The target is a lipocalin-like domain-containing protein from Alteromonadales. Its site combines a largely hydrophobic N-terminal helix with a neighbouring sheet and loops, and the binder is an 86-residue, four-helix miniprotein.

Target sequence: MKYFILVISLISSVALCEQPSHDSFTISSFSFKEPWEHYKASIFSDGTTVLIIENDANVSRTYKIENKSDTFSELLQILDNYQFMEFADNYGMNPEGMDPQCKEEWSHSGYSILTLQYSGQQKTVRINHGCKGFKREDEFKILSNSVKNTMGLMSYVGT

Starting binder: SEQMKRELVEMAMNHLAKFFTPDQAASLRAIFEAAAEIGPAGPQDPRLQKLHAMFMELVKDMSPKTKEKLEGALEVLIPDLEVKLQ

In silico complex, binder last:
């Protein structure tokens, strides 16, 4: 039941949802491993980048990552190059039944959620890491690593 | 906003209420309502730790099979909450 503490921590964050939408890109990820790990990283149009990492040792750490002012434009080019807007909104995170886009679904695999807010548009892609064999899966993995690397996350989090 | 707090609590209850009696579900709802009023807090916050302990009391007599199903529901709830908060 260690995951309950993350549930109530997320619910307590509701006040942060009142911030105006700004041009930004956010990636968050959860690992069900022992110990579990959750991170959320956002980069804004001015290059400001914040990473929050939490784990089941009840530790939460915030990092400000130094990125250039043009890093967000570089990120937008990566997203466009991989046609990020053309991914489905969801892969394998159905409340009931198997997602037909997945050839297999493995349990306890964790997830990633990627959100672009740009020019009044919002696109969110949510992926169960246990959804195997979906269309463009290899492209998504390359894209995911490319955005983490561009944001400066790789020394803090893995693939 | 007060509307977002209600929506998050309802989402959590929609995933979890089926595992509890009506009285236990009311206690669970109160736990989530209290969490929504704390403000941004990490797992090590003593107020969240207290709410976690109250939850552990609610589930202490559940069979291992029911606890396994409940944990699976928490795994599904977590990403749904995160999407809602973005």
């Amino acid at each position: 039941m260690k995951y309950f503490i993350l549930v109530i921590s997320l619910i307590s964050s509701v006040a942060l949802c009142e911030q105006p939408s700004h041009d930004s890109f956010t990636i968050s990820s959860f690992s069900f491993k022992e110990p579990w790990e959750h991170y959320k990283a956002s980069i804004f149009s001015d290059g400001t980048t914040v990473l929050i990492i939490e784990n089941d040792a009840n530790v939460s750490r915030t990092y400000k990552i130094e990125n250039k002012s043009d890093t967000f434009s570089e990120l937008l080019q990566i997203l466009d190059n991989y046609q990020f807007m053309e991914f489905a909104d969801n892969y394998g995170m159905n409340p009931e039944g198997m997602d037909p886009q997945c050839k297999e679904e493995w349990s306890h695999s964790g997830y990633s959620i990627l959100t672009l807010q740009y020019s009044g548009q919002q696109k969110t892609v949510r992926i169960n890491h246990g959804c195997k064999g979906f269309k463009r899966e290899d492209e998504f993995k390359i894209l995911s690593n490319s955005v983490k690397n561009t944001m400066g996350l790789m020394s803090y989090v893995g693939t | 906003s007060e509307q977002m707090k209600r929506e998050l609590v309802e989402m959590a209850m929609n995933h979890l209420a089926k595992f509890f009696t009506p009285d236990q579900a009311a206690s669970l709802r109160a736990i989530f309502e209290a969490a929504a009023e704390i403000g941004p807090a990490g797992p090590q916050d003593p107020r969240l730790q207290k709410l976690h302990a109250m939850f552990m009391e609610l589930v202490k007599d559940m069979s291992p099979k029911t606890k396994e199903k409940l944990e699976g529901a928490l795994e599904v709830l977590i990403p749904d909450l995160e999407v809602k908060l973005q």

Every structure and binding outcome here comes from computation, not measurement. Each round alters the reference, meaning the best design so far, and is compared with it.

Round 1 combines E82F and Q86T at the binder's C-terminal end, and predicted binding is reduced. Glu82 hydrogen-bonds to target Ser28, His38 and Tyr111, and Gln86 to target Ser28 and Thr115. Phenylalanine lies against the sheet but cannot make such bonds, while the shorter threonine hardly reaches it. Losing this polar network is a likely cost, though the two changes cannot be separated.

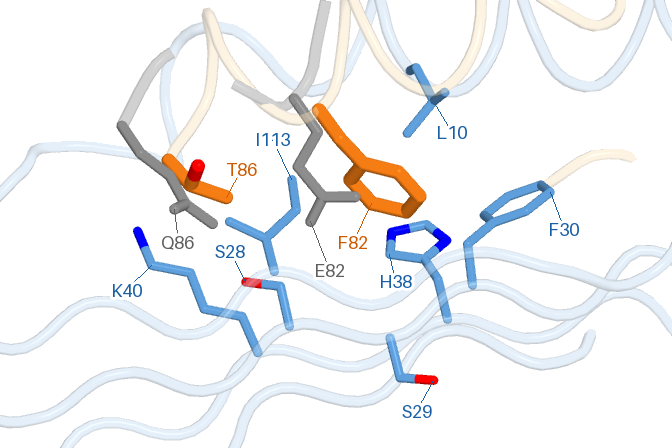
E82F and Q86T near target Ser28, His38 and Ile113, with old side chains gray, new ones orange and target residues blue. In every panel, a dashed line is a polar contact in that particular model; some don't hold up in repeat predictions, and the text doesn't count them.

In round 2, A41L, in the loop between helices 2 and 3, is predicted to be neutral. The backbone keeps its hydrogen bond to target Ser9 and loses the one to target Ser12. Leucine's larger side chain finds no new packing, and the reference stays.

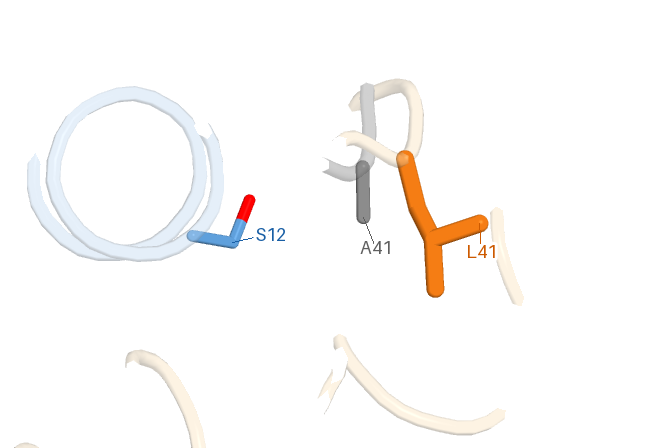
A41L beside target Ser12.

Round 3 pairs A12S in helix 1 with P43W in that same loop. Predicted binding is improved, and both changes enter the reference. Binder residue 12 only grazes target Ile11 in either form. Pro43 rests on target Ile5, Glu54 and Asn58, whereas Trp43 meets Ile5, Trp36 and Asn58. The broad indole ring plausibly fills the space between the target's helix and sheet better, although it is not tested alone.

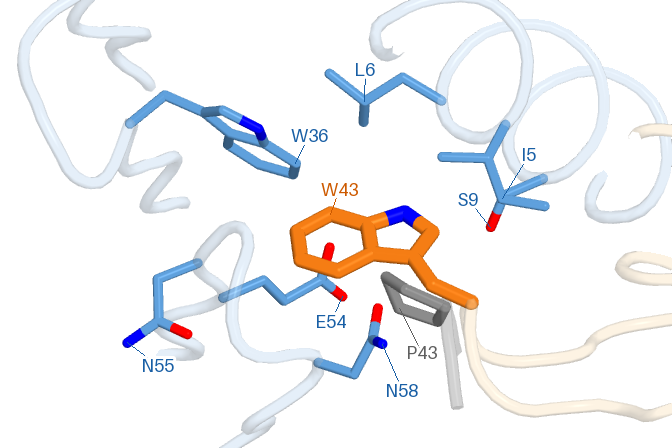
P43W among target Ile5, Trp36, Glu54 and Asn58.

L74A, in helix 4, is predicted to be deleterious in round 4. Leu74 packs against target Phe4, but alanine merely brushes target Tyr3. Trimming the side chain probably leaves a gap against the hydrophobic helix.

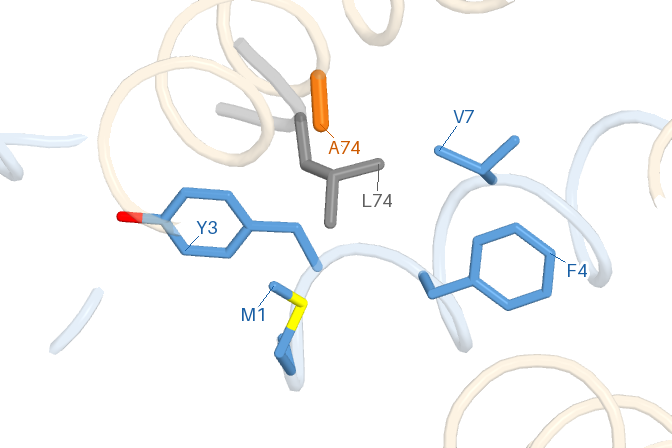
L74A facing target Tyr3 and Phe4.

Round 5 makes E71I, also in helix 4, and predicted binding is unchanged. Isoleucine keeps glutamate's contact with target Tyr3 and adds target Met1, while binder Leu74 slips off target Phe4. The acidic group seems dispensable here, but the change is not kept.

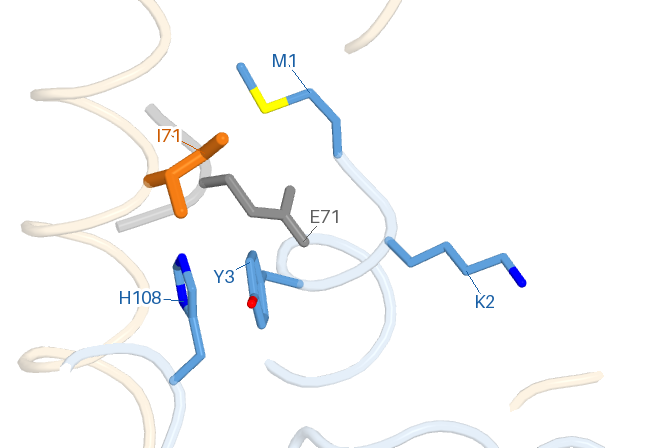
E71I next to target Met1 and Tyr3.

With P79I and L85I, both in helix 4, round 6 sees predicted binding reduced. Ile79 retains proline's contacts with target Met93 and Tyr111 and spreads to Ile113, Arg126 and Asn128. Ile85 stays on target Leu10 but trades Val14 for Cys17. Binder Glu75 also loses its hydrogen bond to target His108, so a wider footprint at one position may come at a cost nearby.

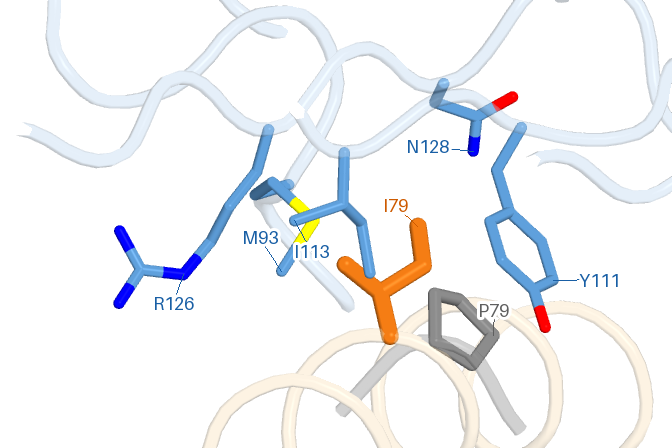
P79I among target Met93, Tyr111, Ile113 and Arg126.

The loop change Q44E in round 7 is predicted to be deleterious. Gln44 lies against target Asn58, which glutamate scarcely reaches. A negative charge may be unwelcome near target Glu54 and Asp56, though the contacts do not establish this.

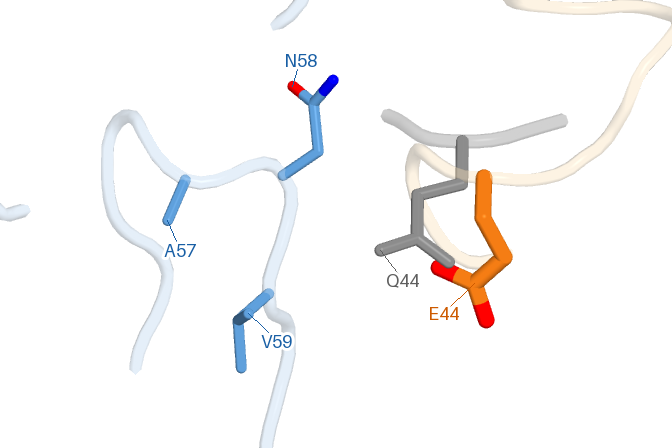
Q44E beside target Asn58 and Val59.

Round 8 brings H15N in helix 1 together with W43A, and predicted binding is sharply reduced. Binder His15 has only a glancing contact with target Pro95, and asparagine has no consistent partner. Ala43 stays near target Ile5 and Trp36 but loses Asn58, and a methyl group covers far less surface than an indole. This fits a role for the ring, although H15N may contribute.

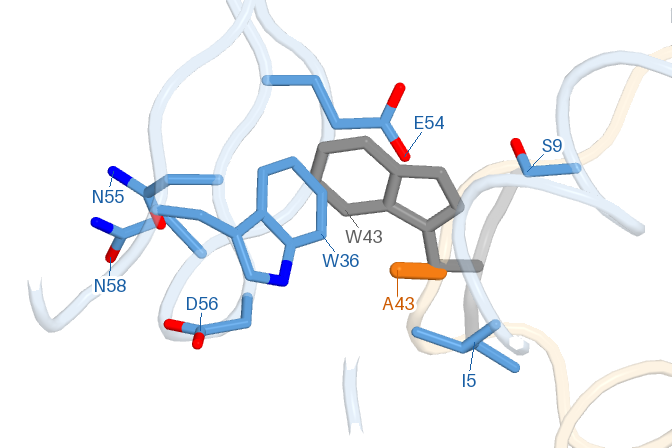
W43A among target Ile5, Trp36 and Asn58.

Round 9 tries L74M. Predicted binding is improved, and this design becomes the reference. Where leucine packs against target Phe4 alone, methionine lies across Tyr3, Phe4 and Val7. Binder Trp43 also gains contact with target His38 and a backbone hydrogen bond to target Glu54, but that happens with L74A too. The likelier explanation is reach: alanine falls short, leucine covers part of the patch, and flexible methionine extends along it.

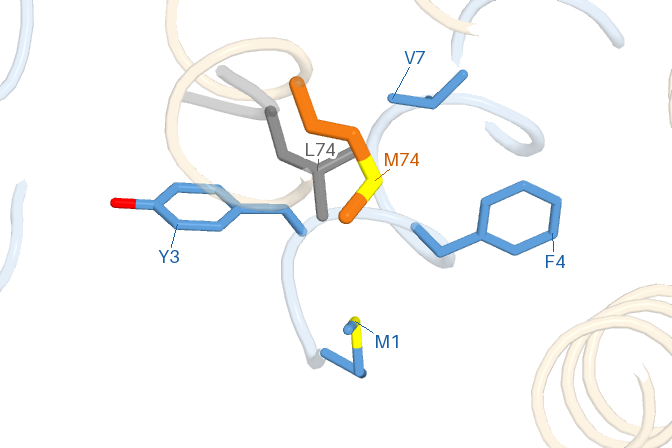
L74M against target Tyr3, Phe4 and Val7.

In round 10, the loop change G42N accompanies L85I, and predicted binding is reduced. Binder residue 42 makes little contact in either form, but replacing glycine may restrict the loop, and binder Trp43 loses target Leu6 and His38. Meanwhile, Leu85 spans target Leu10, Val14 and Cys17, while isoleucine holds only Leu10. Either change could be responsible.

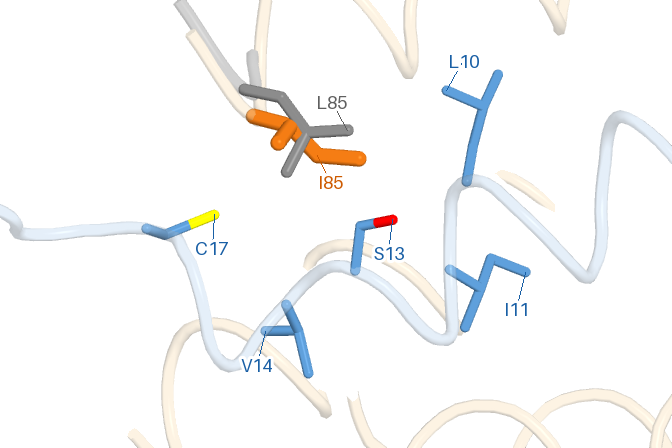
L85I near target Leu10, Val14 and Cys17.

P79V with L85I, in round 11, is predicted to be deleterious. Valine adds target Ile113 and Arg126 to proline's contacts, but Ile85 again keeps only target Leu10, and binder Met74 loses target Val7. Helix 4 may sit less well along the target helix.

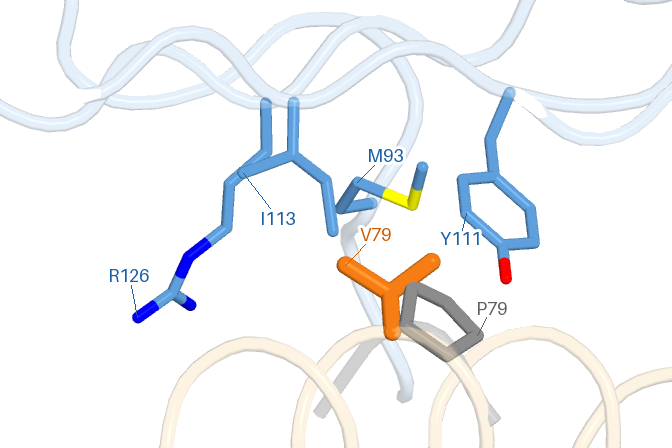
P79V among target Met93, Tyr111, Ile113 and Arg126.

Round 12 combines E71Y and L85I, and predicted binding is reduced. Tyrosine still contacts target Met1 and Tyr3 but lacks the hydrogen bond that Glu71 now makes to the Met1 backbone. Binder Phe55, Met56 and Lys67 all lose target Met1, suggesting that the ring crowds this corner. Ile85 also gives up target Val14 and Cys17, so the cause remains uncertain.

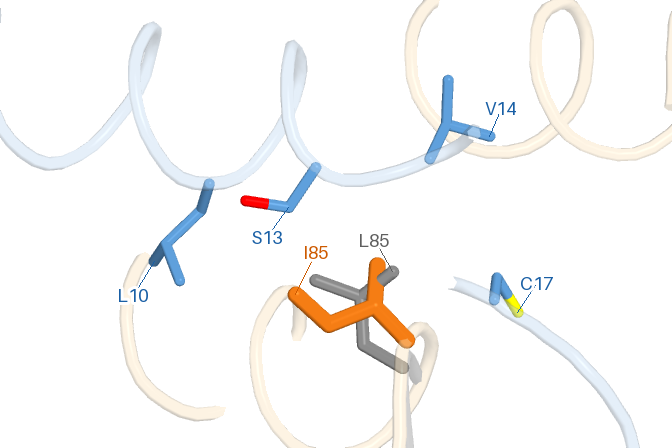
L85I beside target Leu10, Val14 and Cys17.

For round 13, F55Y in helix 3 joins E71Y, a pair predicted to be deleterious. Phe55 touches target Met1 and Phe4, but Tyr55 keeps only Phe4. The hydrogen bonds from binder His52 and Glu71 to the target's Met1 backbone both disappear. Added bulk and hydroxyl groups may fit poorly around that methionine.

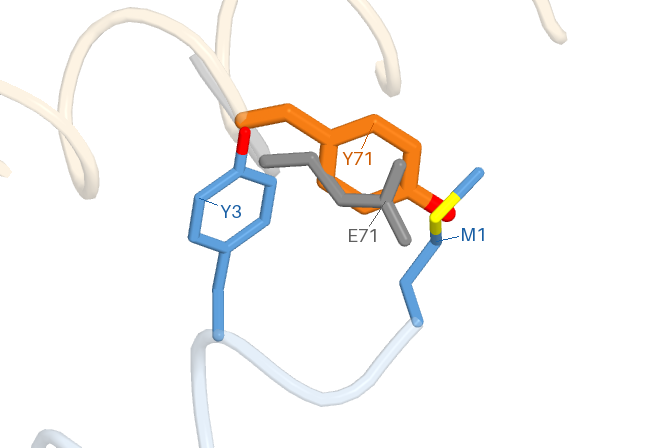
E71Y next to target Met1 and Tyr3.

Round 14 makes L51K and H52F in helix 3, and predicted binding is greatly reduced. Leu51 lightly touches target Phe4 and Ile8, whereas lysine finds no lasting contact. Phe52 packs against both but cannot make histidine's hydrogen bond to target Met1, and binder Ile31 and Phe32 lose target Phe4. The new charge, the missing bond or both may unsettle this hydrophobic cluster.

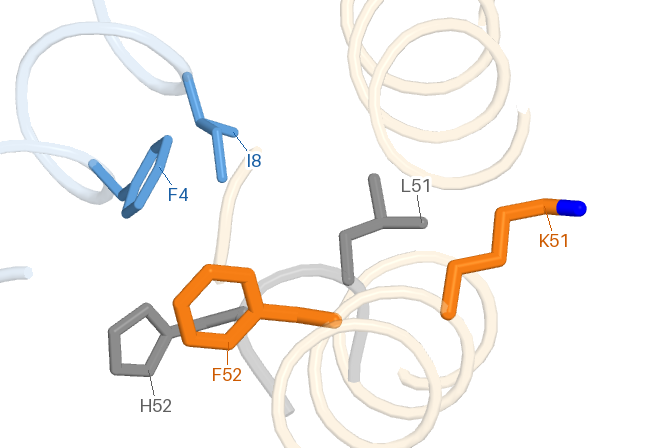
H52F and L51K near target Phe4 and Ile8, with the old binder overlaid on the new pose.

A36E in helix 2 and Q86F, in round 15, are together predicted to be strongly deleterious. Glu36 presses against target Ile11, which alanine only skims, placing a charge on a nonpolar surface. Phe86 contacts target Thr26 and Lys40 but forfeits glutamine's hydrogen bonds to Ser28 and Thr115. Both are plausible penalties.

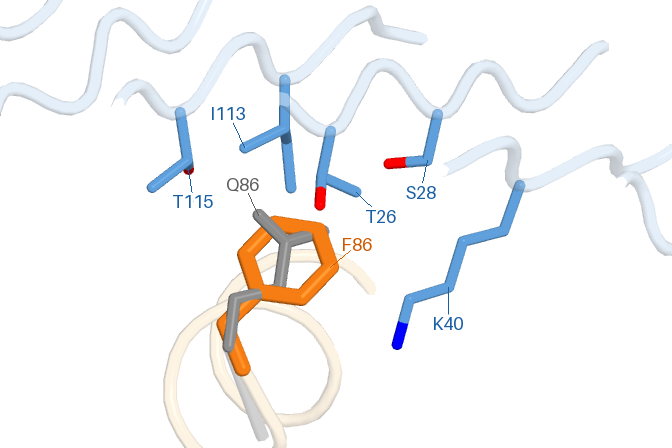
Q86F among target Thr26, Ser28, Lys40 and Thr115.

Round 16 tests P79V alone, and predicted binding is sharply reduced. Valine again adds target Ile113 and Arg126, yet binder Met74 loses target Val7 and binder Glu75 its hydrogen bond to target His108. Proline may shape helix 4 in a way that neither valine nor isoleucine reproduces. The contacts do not explain why the loss is milder in round 11, but that comparison cautions against blaming L85I.

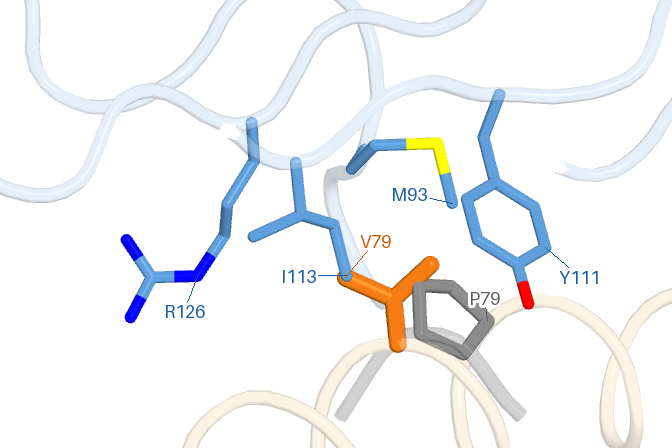
P79V facing target Met93, Tyr111, Ile113 and Arg126.

In round 17, H52D is predicted to be strongly deleterious. His52 packs against target Phe4 and hydrogen-bonds to the target's Met1 backbone, while the short, charged aspartate does neither. Binder Glu71 loses its bond to that backbone too. Together with round 14, this suggests that the position needs both a ring and hydrogen-bonding ability.

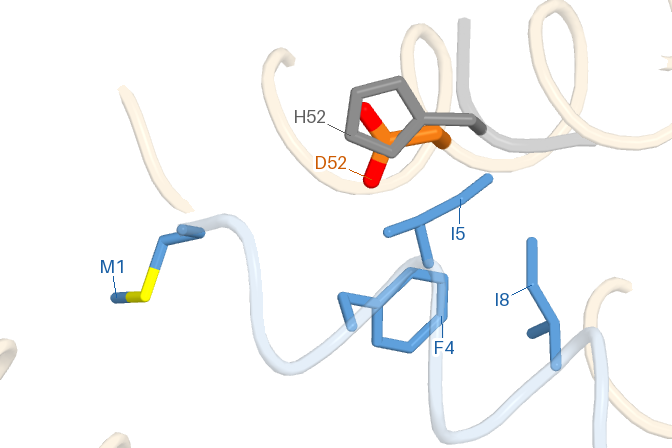
H52D near target Met1, Phe4, Ile5 and Ile8.

The best design overall is the round 9 reference, carrying A12S, P43W and L74M. Its predicted binding is greatly improved over the start, and its interface is modelled with confidence.

Final binder: SEQMKRELVEMSMNHLAKFFTPDQAASLRAIFEAAAEIGPAGWQDPRLQKLHAMFMELVKDMSPKTKEKLEGAMEVLIPDLEVKLQ

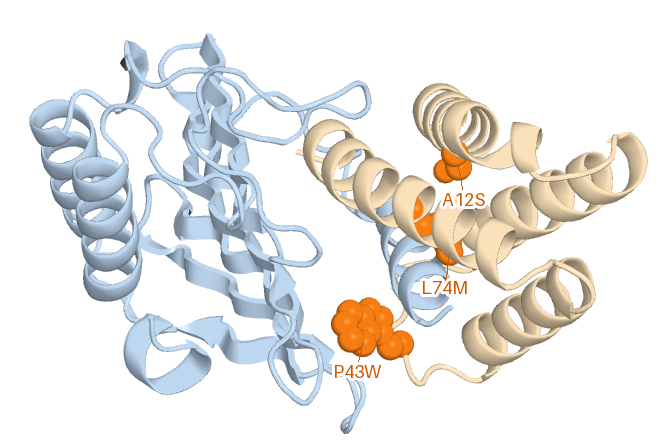
The final complex, with the target pale blue, the binder pale orange and side chains that differ from the start as orange spheres.

The predictions favor a binder that wraps the target's N-terminal helix in hydrophobic side chains. Binder Phe32, Leu48, Phe55, Ile78, Leu81 and Leu85 supply much of this packing, and position 74 does best with a long, flexible methionine across target Tyr3, Phe4 and Val7. A large aromatic at binder position 43 appears to suit the space by target Ile5 and Trp36, with neutral glutamine preferred to glutamate at 44.

They also favor keeping particular polar partners: binder His52 at the target's Met1 backbone, and binder Glu82 and Gln86 on the sheet around target Ser28, although those two are only ever changed alongside other residues. Binder position 79 prefers proline, while 41 tolerates leucine and 71 isoleucine without predicted gain. Designs fare worse when they shrink the packing side chains, bring charge against the hydrophobic helix, put tyrosine near target Met1, or trade hydrogen bonds for extra nonpolar contact on the sheet.